Biochemist: The target is NADH dehydrogenase [ubiquinone] 1 alpha subcomplex assembly factor 3 from Pacificimonas, or possibly one domain of it, and the binder is an antibody Fv.

Target sequence: MGLQKADAPDGAKLIAGLRGDRFVADGEARAGAFLIWPDGIADVALDDIAALDERVLAPILELDPPRDVILIGSGAAMAWPNMDVLAALRERGLGPEVMDSRAAARTYNLLVAEDRAIAALILPLR

Starting design: VH: QVQLVQSGAEVKKPGSSVKVSCKASGGIFSIYGYSWVRQAPGQGLEWMGGISLIKGTLNYAQKFQGRVTITADESTSTAYMELSSLRSEDTAVYYCARSSDDGGGFFFWGQGTLVTVSS VL: DIQMTQSPSSLSASVGDRVTITCRASQSISKGLNWYQQKPGKAPKLLIYAASILNSGVPSRFSGSGSGTDFTLTISSLQPEDFATYYCQQSYSSTQTFGQGTKVEIK

A model of the two together, with the target as the first chain:
Amino acid sequence: MGLQKADAPDGAKLIAGLRGDRFVADGEARAGAFLIWPDGIADVALDDIAALDERVLAPILELDPPRDVILIGSGAAMAWPNMDVLAALRERGLGPEVMDSRAAARTYNLLVAEDRAIAALILPLR
Amino acid sequence: QVQLVQSGAEVKKPGSSVKVSCKASGGIFSIYGYSWVRQAPGQGLEWMGGISLIKGTLNYAQKFQGRVTITADESTSTAYMELSSLRSEDTAVYYCARSSDDGGGFFFWGQGTLVTVSS
Amino acid sequence: DIQMTQSPSSLSASVGDRVTITCRASQSISKGLNWYQQKPGKAPKLLIYAASILNSGVPSRFSGSGSGTDFTLTISSLQPEDFATYYCQQSYSSTQTFGQGTKVEIK
Repeated sequence: MGLQKADAPDGAKLIAGLRGDRFVADGEARAGAFLIWPDGIADVALDDIAALDERVLAPILELDPPRDVILIGSGAAMAWPNMDVLAALRERGLGPEVMDSRAAARTYNLLVAEDRAIAALILPLR
Repeated sequence: QVQLVQSGAEVKKPGSSVKVSCKASGGIFSIYGYSWVRQAPGQGLEWMGGISLIKGTLNYAQKFQGRVTITADESTSTAYMELSSLRSEDTAVYYCARSSDDGGGFFFWGQGTLVTVSS
Repeated sequence: DIQMTQSPSSLSASVGDRVTITCRASQSISKGLNWYQQKPGKAPKLLIYAASILNSGVPSRFSGSGSGTDFTLTISSLQPEDFATYYCQQSYSSTQTFGQGTKVEIK
């Protein structure tokens, strides 16, 4: 099955790694939760995945083209958001996928390299 | 909401092959890894191999190398495991299981498929 | 392949007991160690991953510890629903392995 993957499109925003317990994205160690997609990044006010609602996701909900995949990084440990939020995203035709933030960051970068219409919410490890 | 639904029980003769399917729903098939784990009656769990769709990698346990073939069909969201040259000691329940590719355990499991090998 | 050895193979315990199960890897696996619970006729259920991270929905009486080669699963106060077989599994290597299992039985 091995496929050769293209490099990410020039200028696409990636999650470059960790500095301490902070994700490095867009040249900065991010202090809190953030949204990221190939063309943009936005800090969001969210401390607990259980408090997620659609308003937090507003910057990515109307992107053109619509996101094929929305990764939801739940923080240091796997945790689920309110299922009503997941259902609402699915009704919009969006593809929400929940994993812990480390897994989400790695998956995000891989999908950007495939030139997929991807966005991610990343909660901090702390 | 994530479901892995496996094909039904099979009865096979020694020397034949079996192919078990695992249809995934409730998620995006192509961003995960899928493994096959078997359990003989009264015995423990035994990892057979796995395919990482997002990394494009395929790995088999040494015990099964040469007899097991793991494949995936993205168009049907289905993973497959084929075991050849069956023997009576291959009688077991065969599970598929899904992981992320970060080395975190198997978060979702299929219901299991009983394969009975008898003359 | 990396060998995983669980201890004990079985144990008997009463409701309310503290139960400890150990798992030893034949070489360092860092924190690449997962724990599963399995009841008869059911698929395994992931309890703990990355040695110590509790999976969603798993009661806080379960905990895991360890790094390198020696790992422990602890049930702080055994409940009736905890009588089951427990497996450790390393996912550090591309070729994964399970321990042989520990059956926890009612005393």

How does the antibody sit?

Structural biologist: Every structure here is computed, as is every verdict on whether binding rises, falls or holds. Numbering is sequential along each chain; H: and L: mark the antibody's heavy and light chains, and unprefixed residues are the target's.

In CDR-H1, H:Ile28, H:Ile31 and H:Tyr32 gather around Glu97, on a strand. H:Ile54 in CDR-H2 lies against helix residues Thr107, Leu110 and Leu111. A target loop meets H:Phe107 at Met78, H:Phe108 at Trp80 and L:Ile53 at Ala77, while L:Tyr49 hydrogen-bonds to Asp100 and the Met78 backbone. This design is the initial template, the running best against which each trial is judged.

Biochemist: What does H:Gly56Lys do in CDR-H2?

Structural biologist: It is predicted to be helpful. Glycine only grazes Leu3, whereas lysine lies along Leu3 and Gln4 and forms a salt bridge with Glu114. A long, positive side chain seems to suit this acidic spot on the helix. The edit joins the template.

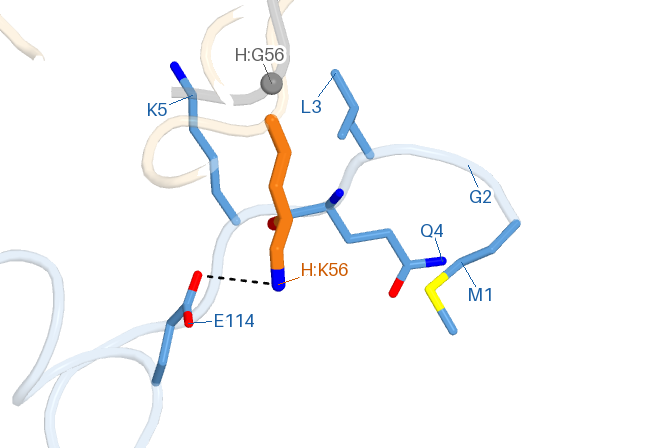
H:Gly56Lys near Leu3, Gln4 and Glu114, with the old side chain gray, the new one orange and target residues blue. Each close-up shows one of several predicted models, with close polar atoms joined by dashes; only those that persist from model to model count as bonds in the text.

Biochemist: And H:Lys55Gln, next door?

Structural biologist: That is predicted to be harmless, but no gain. Lysine brushes Lys5 and Leu110; glutamine hydrogen-bonds to Lys5. Such a bond may be worth little if water can satisfy the same groups. The template keeps lysine.

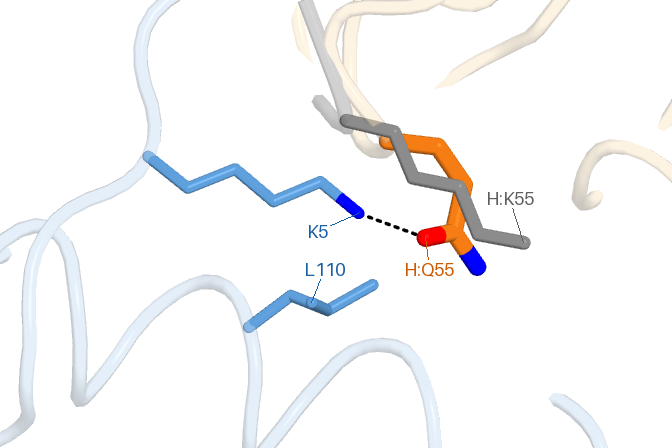
H:Lys55Gln with Lys5 and Leu110.

Biochemist: How about H:Ile54Leu, H:Lys56Asp and L:Ile53Thr together?

Structural biologist: The variant is a poorer predicted binder and is dropped. H:Leu54 adds Thr107 to the template's Leu110 and Leu111 contacts, and L:Thr53 still meets Ala77. H:Asp56, however, loses Leu3, Gln4 and the salt bridge. Putting a negative charge near Glu114 is the likeliest cost, though the edits are not separated.

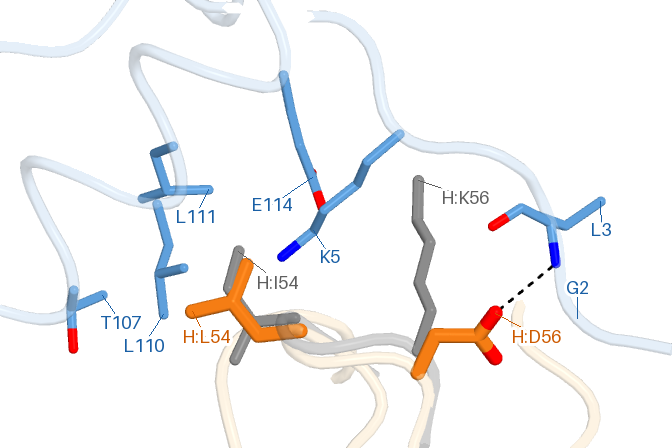
H:Ile54Leu and H:Lys56Asp with Leu3, Thr107, Leu110, Leu111 and Glu114.

Biochemist: What about H:Ile28Gln, H:Ile54Asn and H:Asp101Trp?

Structural biologist: By the model, this is far less likely to bind, so the template stands. The variant cannot be placed reliably, leaving only the old contacts to reason from. H:Ile28 rests against Val69, Gly95 and Glu97, H:Ile54 covers the helix leucines, and H:Asp101 in CDR-H3 skims Leu110. Making the isoleucines polar could sacrifice hydrophobic contact, and tryptophan may be too bulky.

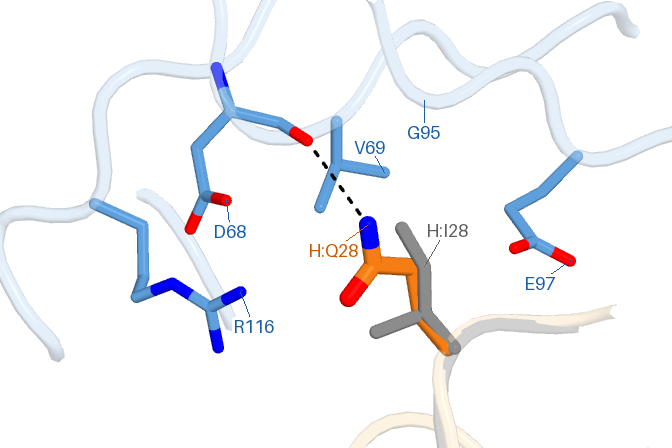
H:Ile28Gln with Val69, Gly95 and Glu97.

Biochemist: Suppose the edits are H:Ile28Thr, H:Ile54Leu and L:Gln96Tyr.

Structural biologist: This design is expected to be a stronger binder, and all three enter the template. H:Thr28 gives up Val69 and Gly95 but keeps the backbone hydrogen bond to Glu97 and adds one from its hydroxyl. H:Leu54 again reaches Thr107, while H:Lys56 slips off Leu3. Neither residue at L:96, in CDR-L3, engages the target consistently. The extra bond and fuller helix coverage may both help, but no single edit can take the credit.

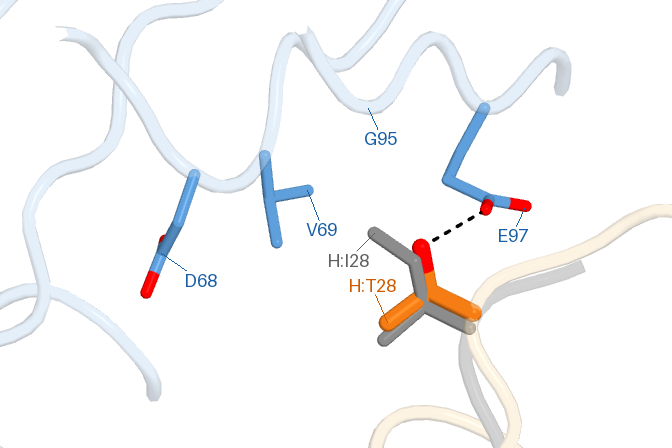
H:Ile28Thr with Val69, Gly95 and Glu97.

Biochemist: Then H:Thr28Asn alone?

Structural biologist: It is predicted to be very harmful, so threonine stays. Asparagine remains against Glu97 and keeps the backbone bond, but the side-chain bond goes. Elsewhere, H:Ile31 gains Thr107 and H:Phe108 loses Trp80. Isoleucine manages without that side-chain bond, so shape may matter too: it and threonine both branch at the beta carbon, and asparagine does not.

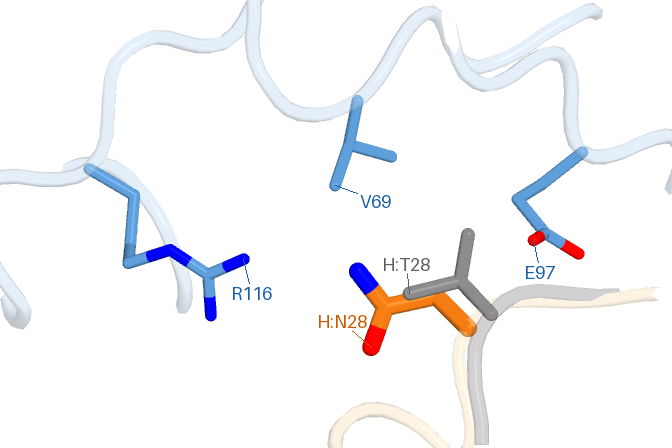
H:Thr28Asn with Val69, Glu97 and Arg116.

Biochemist: What happens with H:Thr28Tyr, H:Asp102Gln and L:Tyr49Arg?

Structural biologist: The combination is expected to be a much weaker binder and is set aside. The model finds no dependable arrangement for it. The edits remove threonine's hydroxyl bond to Glu97 and the framework tyrosine's hold on Met78 and Asp100. They also neutralize H:Asp102, which touches Ala103 and pairs with Arg106, albeit close to the like-charged Asp100. Any of these losses could contribute.

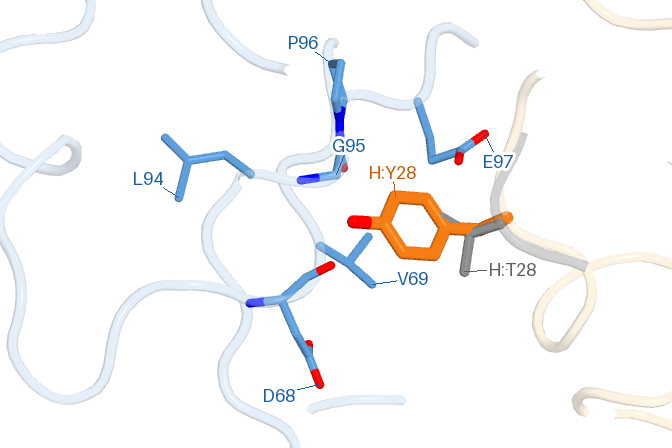
H:Thr28Tyr overlaid on the template's pose, with Val69, Gly95 and Glu97.

Biochemist: And H:Leu54Ile with L:Ile53Val and L:Asn55Arg?

Structural biologist: That is a far poorer predicted binder, and the template is unchanged. H:Ile54 meets the same helix residues as leucine, and L:Val53 retains Ala77. In CDR-L2, L:Arg55 loses asparagine's faint touch on Met78. Contacts even appear elsewhere: H:Asp101 with Arg106, H:Phe108 with Met78 and L:Ser56 with Ala79. These changes do not explain so large a drop.

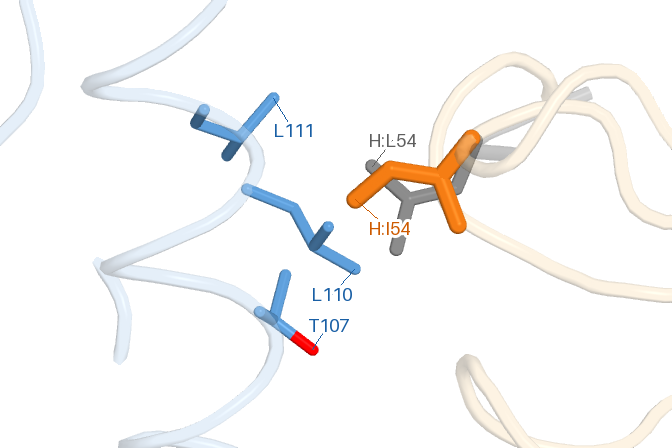
H:Leu54Ile with Thr107, Leu110 and Leu111.

Biochemist: What does H:Ser100Val do in CDR-H3?

Structural biologist: It makes the design more likely to bind, by the model. Serine hardly reaches Ala103, while valine nestles against both Ala103 and Met99. Its methyl groups probably fill a small nonpolar space between strand and helix. Valine is carried forward.

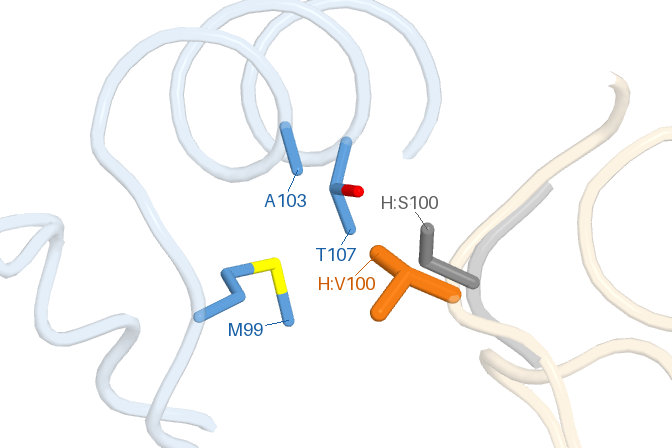
H:Ser100Val with Met99, Ala103 and Thr107.

Biochemist: And H:Asp101Arg beside it?

Structural biologist: The edit is predicted to be severely harmful and is not kept. In the current template, H:Asp101 forms a salt bridge with Arg106. The variant's placement is uncertain, but reversing the charge would plausibly turn that attraction into repulsion.

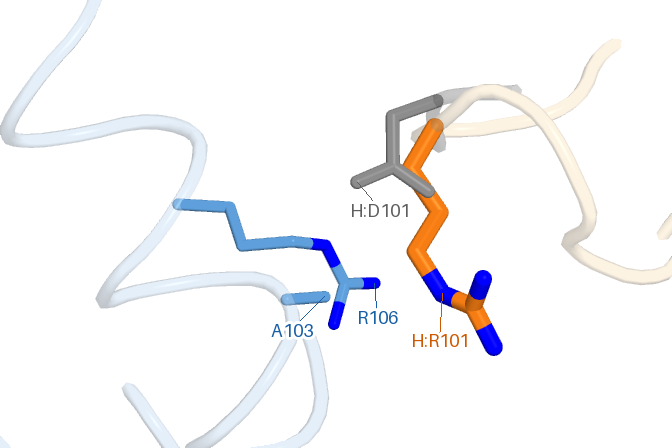
H:Asp101Arg overlaid on the template's pose, with Ala103 and Arg106.

Biochemist: How does L:Tyr49Leu fare?

Structural biologist: It is expected to be a much weaker binder, so tyrosine remains. Tyrosine lies against Met78 and hydrogen-bonds to its backbone and to Asp100. Leucine, shorter and without a hydroxyl, only just reaches Asp100. H:Phe108 picks up Met78, apparently without compensating. The site seems to need both the ring's reach and its polar tip.

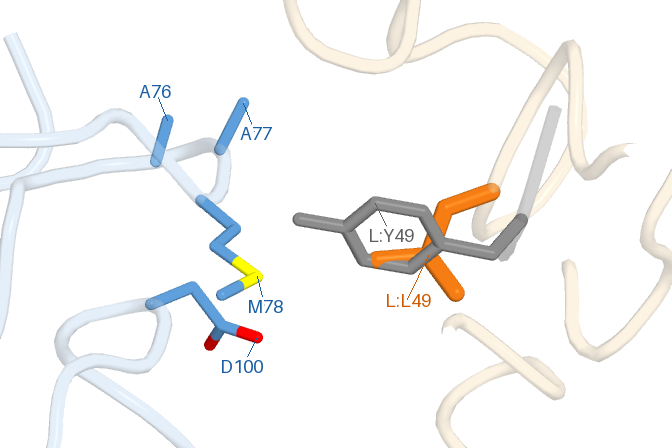
L:Tyr49Leu with Ala77, Met78 and Asp100.

Biochemist: What about H:Val100Leu?

Structural biologist: This is a poorer predicted binder, and valine stays. Leucine keeps Met99 but loses Ala103, although L:Ser56 gains Met78. Taken with serine, that suggests a site wanting a nonpolar group of just the right size and shape.

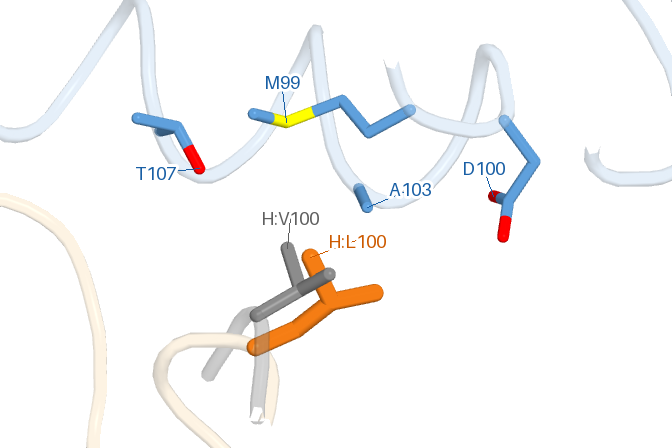
H:Val100Leu with Met99, Ala103 and Thr107.

Biochemist: And H:Ile31Tyr, back in CDR-H1?

Structural biologist: By the model, it is much less likely to bind, and isoleucine is retained. H:Ile31 sits between Glu97 on the strand and Leu111 on the helix. The tyrosine variant yields no trustworthy complex; perhaps the ring is too large for that space.

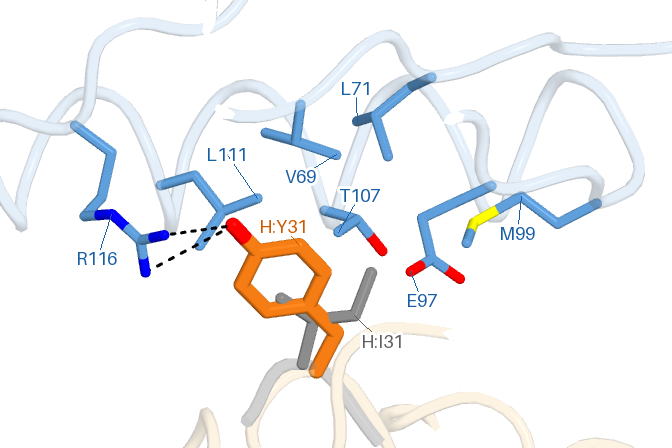
H:Ile31Tyr with Val69, Glu97, Thr107 and Leu111.

Biochemist: What does H:Phe108Tyr do?

Structural biologist: It is predicted to be harmful, so phenylalanine stays. This CDR-H3 ring rests against Trp80, whereas tyrosine makes only glancing contact. The added hydroxyl may be hard to accommodate and so displace the ring.

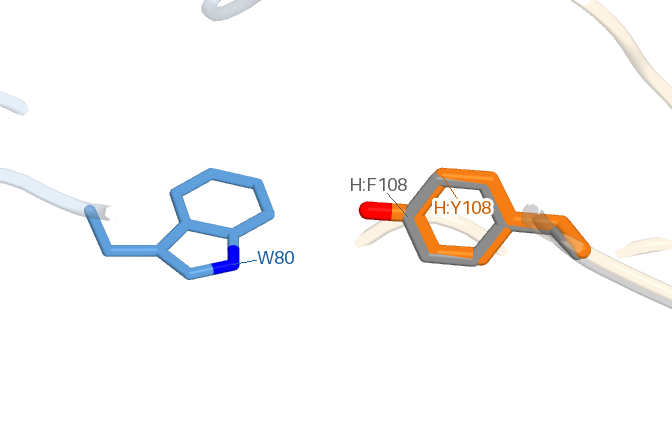
H:Phe108Tyr with Trp80.

Biochemist: Which design comes out best overall?

Structural biologist: The one carrying H:Ile28Thr, H:Ile54Leu, H:Gly56Lys, H:Ser100Val and L:Gln96Tyr. It is a far better predicted binder than the start, with a confidently modelled interface.

Final design: VH: QVQLVQSGAEVKKPGSSVKVSCKASGGTFSIYGYSWVRQAPGQGLEWMGGISLLKKTLNYAQKFQGRVTITADESTSTAYMELSSLRSEDTAVYYCARSVDDGGGFFFWGQGTLVTVSS VL: DIQMTQSPSSLSASVGDRVTITCRASQSISKGLNWYQQKPGKAPKLLIYAASILNSGVPSRFSGSGSGTDFTLTISSLQPEDFATYYCQQSYSSTYTFGQGTKVEIK

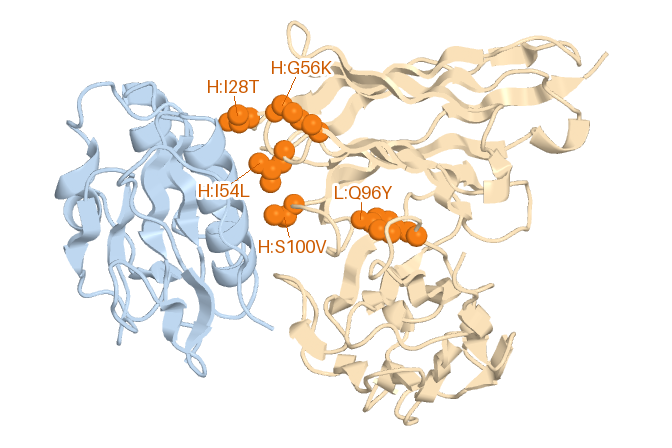
The whole final complex, with the target pale blue, the binder pale orange and side chains that differ from the start as orange spheres.

Biochemist: So what does this target want from a binder?

Structural biologist: The predictions favor closely fitted nonpolar side chains with well-placed polar partners. At the strand, that means a beta-branched residue at H:28, threonine in the best design, with H:Tyr32 also bonding to Glu97. H:Ile31 spans Glu97 and Leu111, and compact H:Val100 spans Met99 and Ala103.

Along the helix, they favor an aliphatic residue at H:54, a positive charge at H:56 for Glu114 and a negative one at H:101 for Arg106; H:55 accepts lysine or glutamine. The loops are met by H:Phe107 on Met78, H:Phe108 on Trp80, L:Ile53 on Ala77, and L:Tyr49 bonding to Met78 and Asp100.

They disfavor reversing those charges, extra bulk at H:31 or H:100, asparagine at H:28, a hydroxyl on the H:108 ring, and losing the tyrosine at L:49.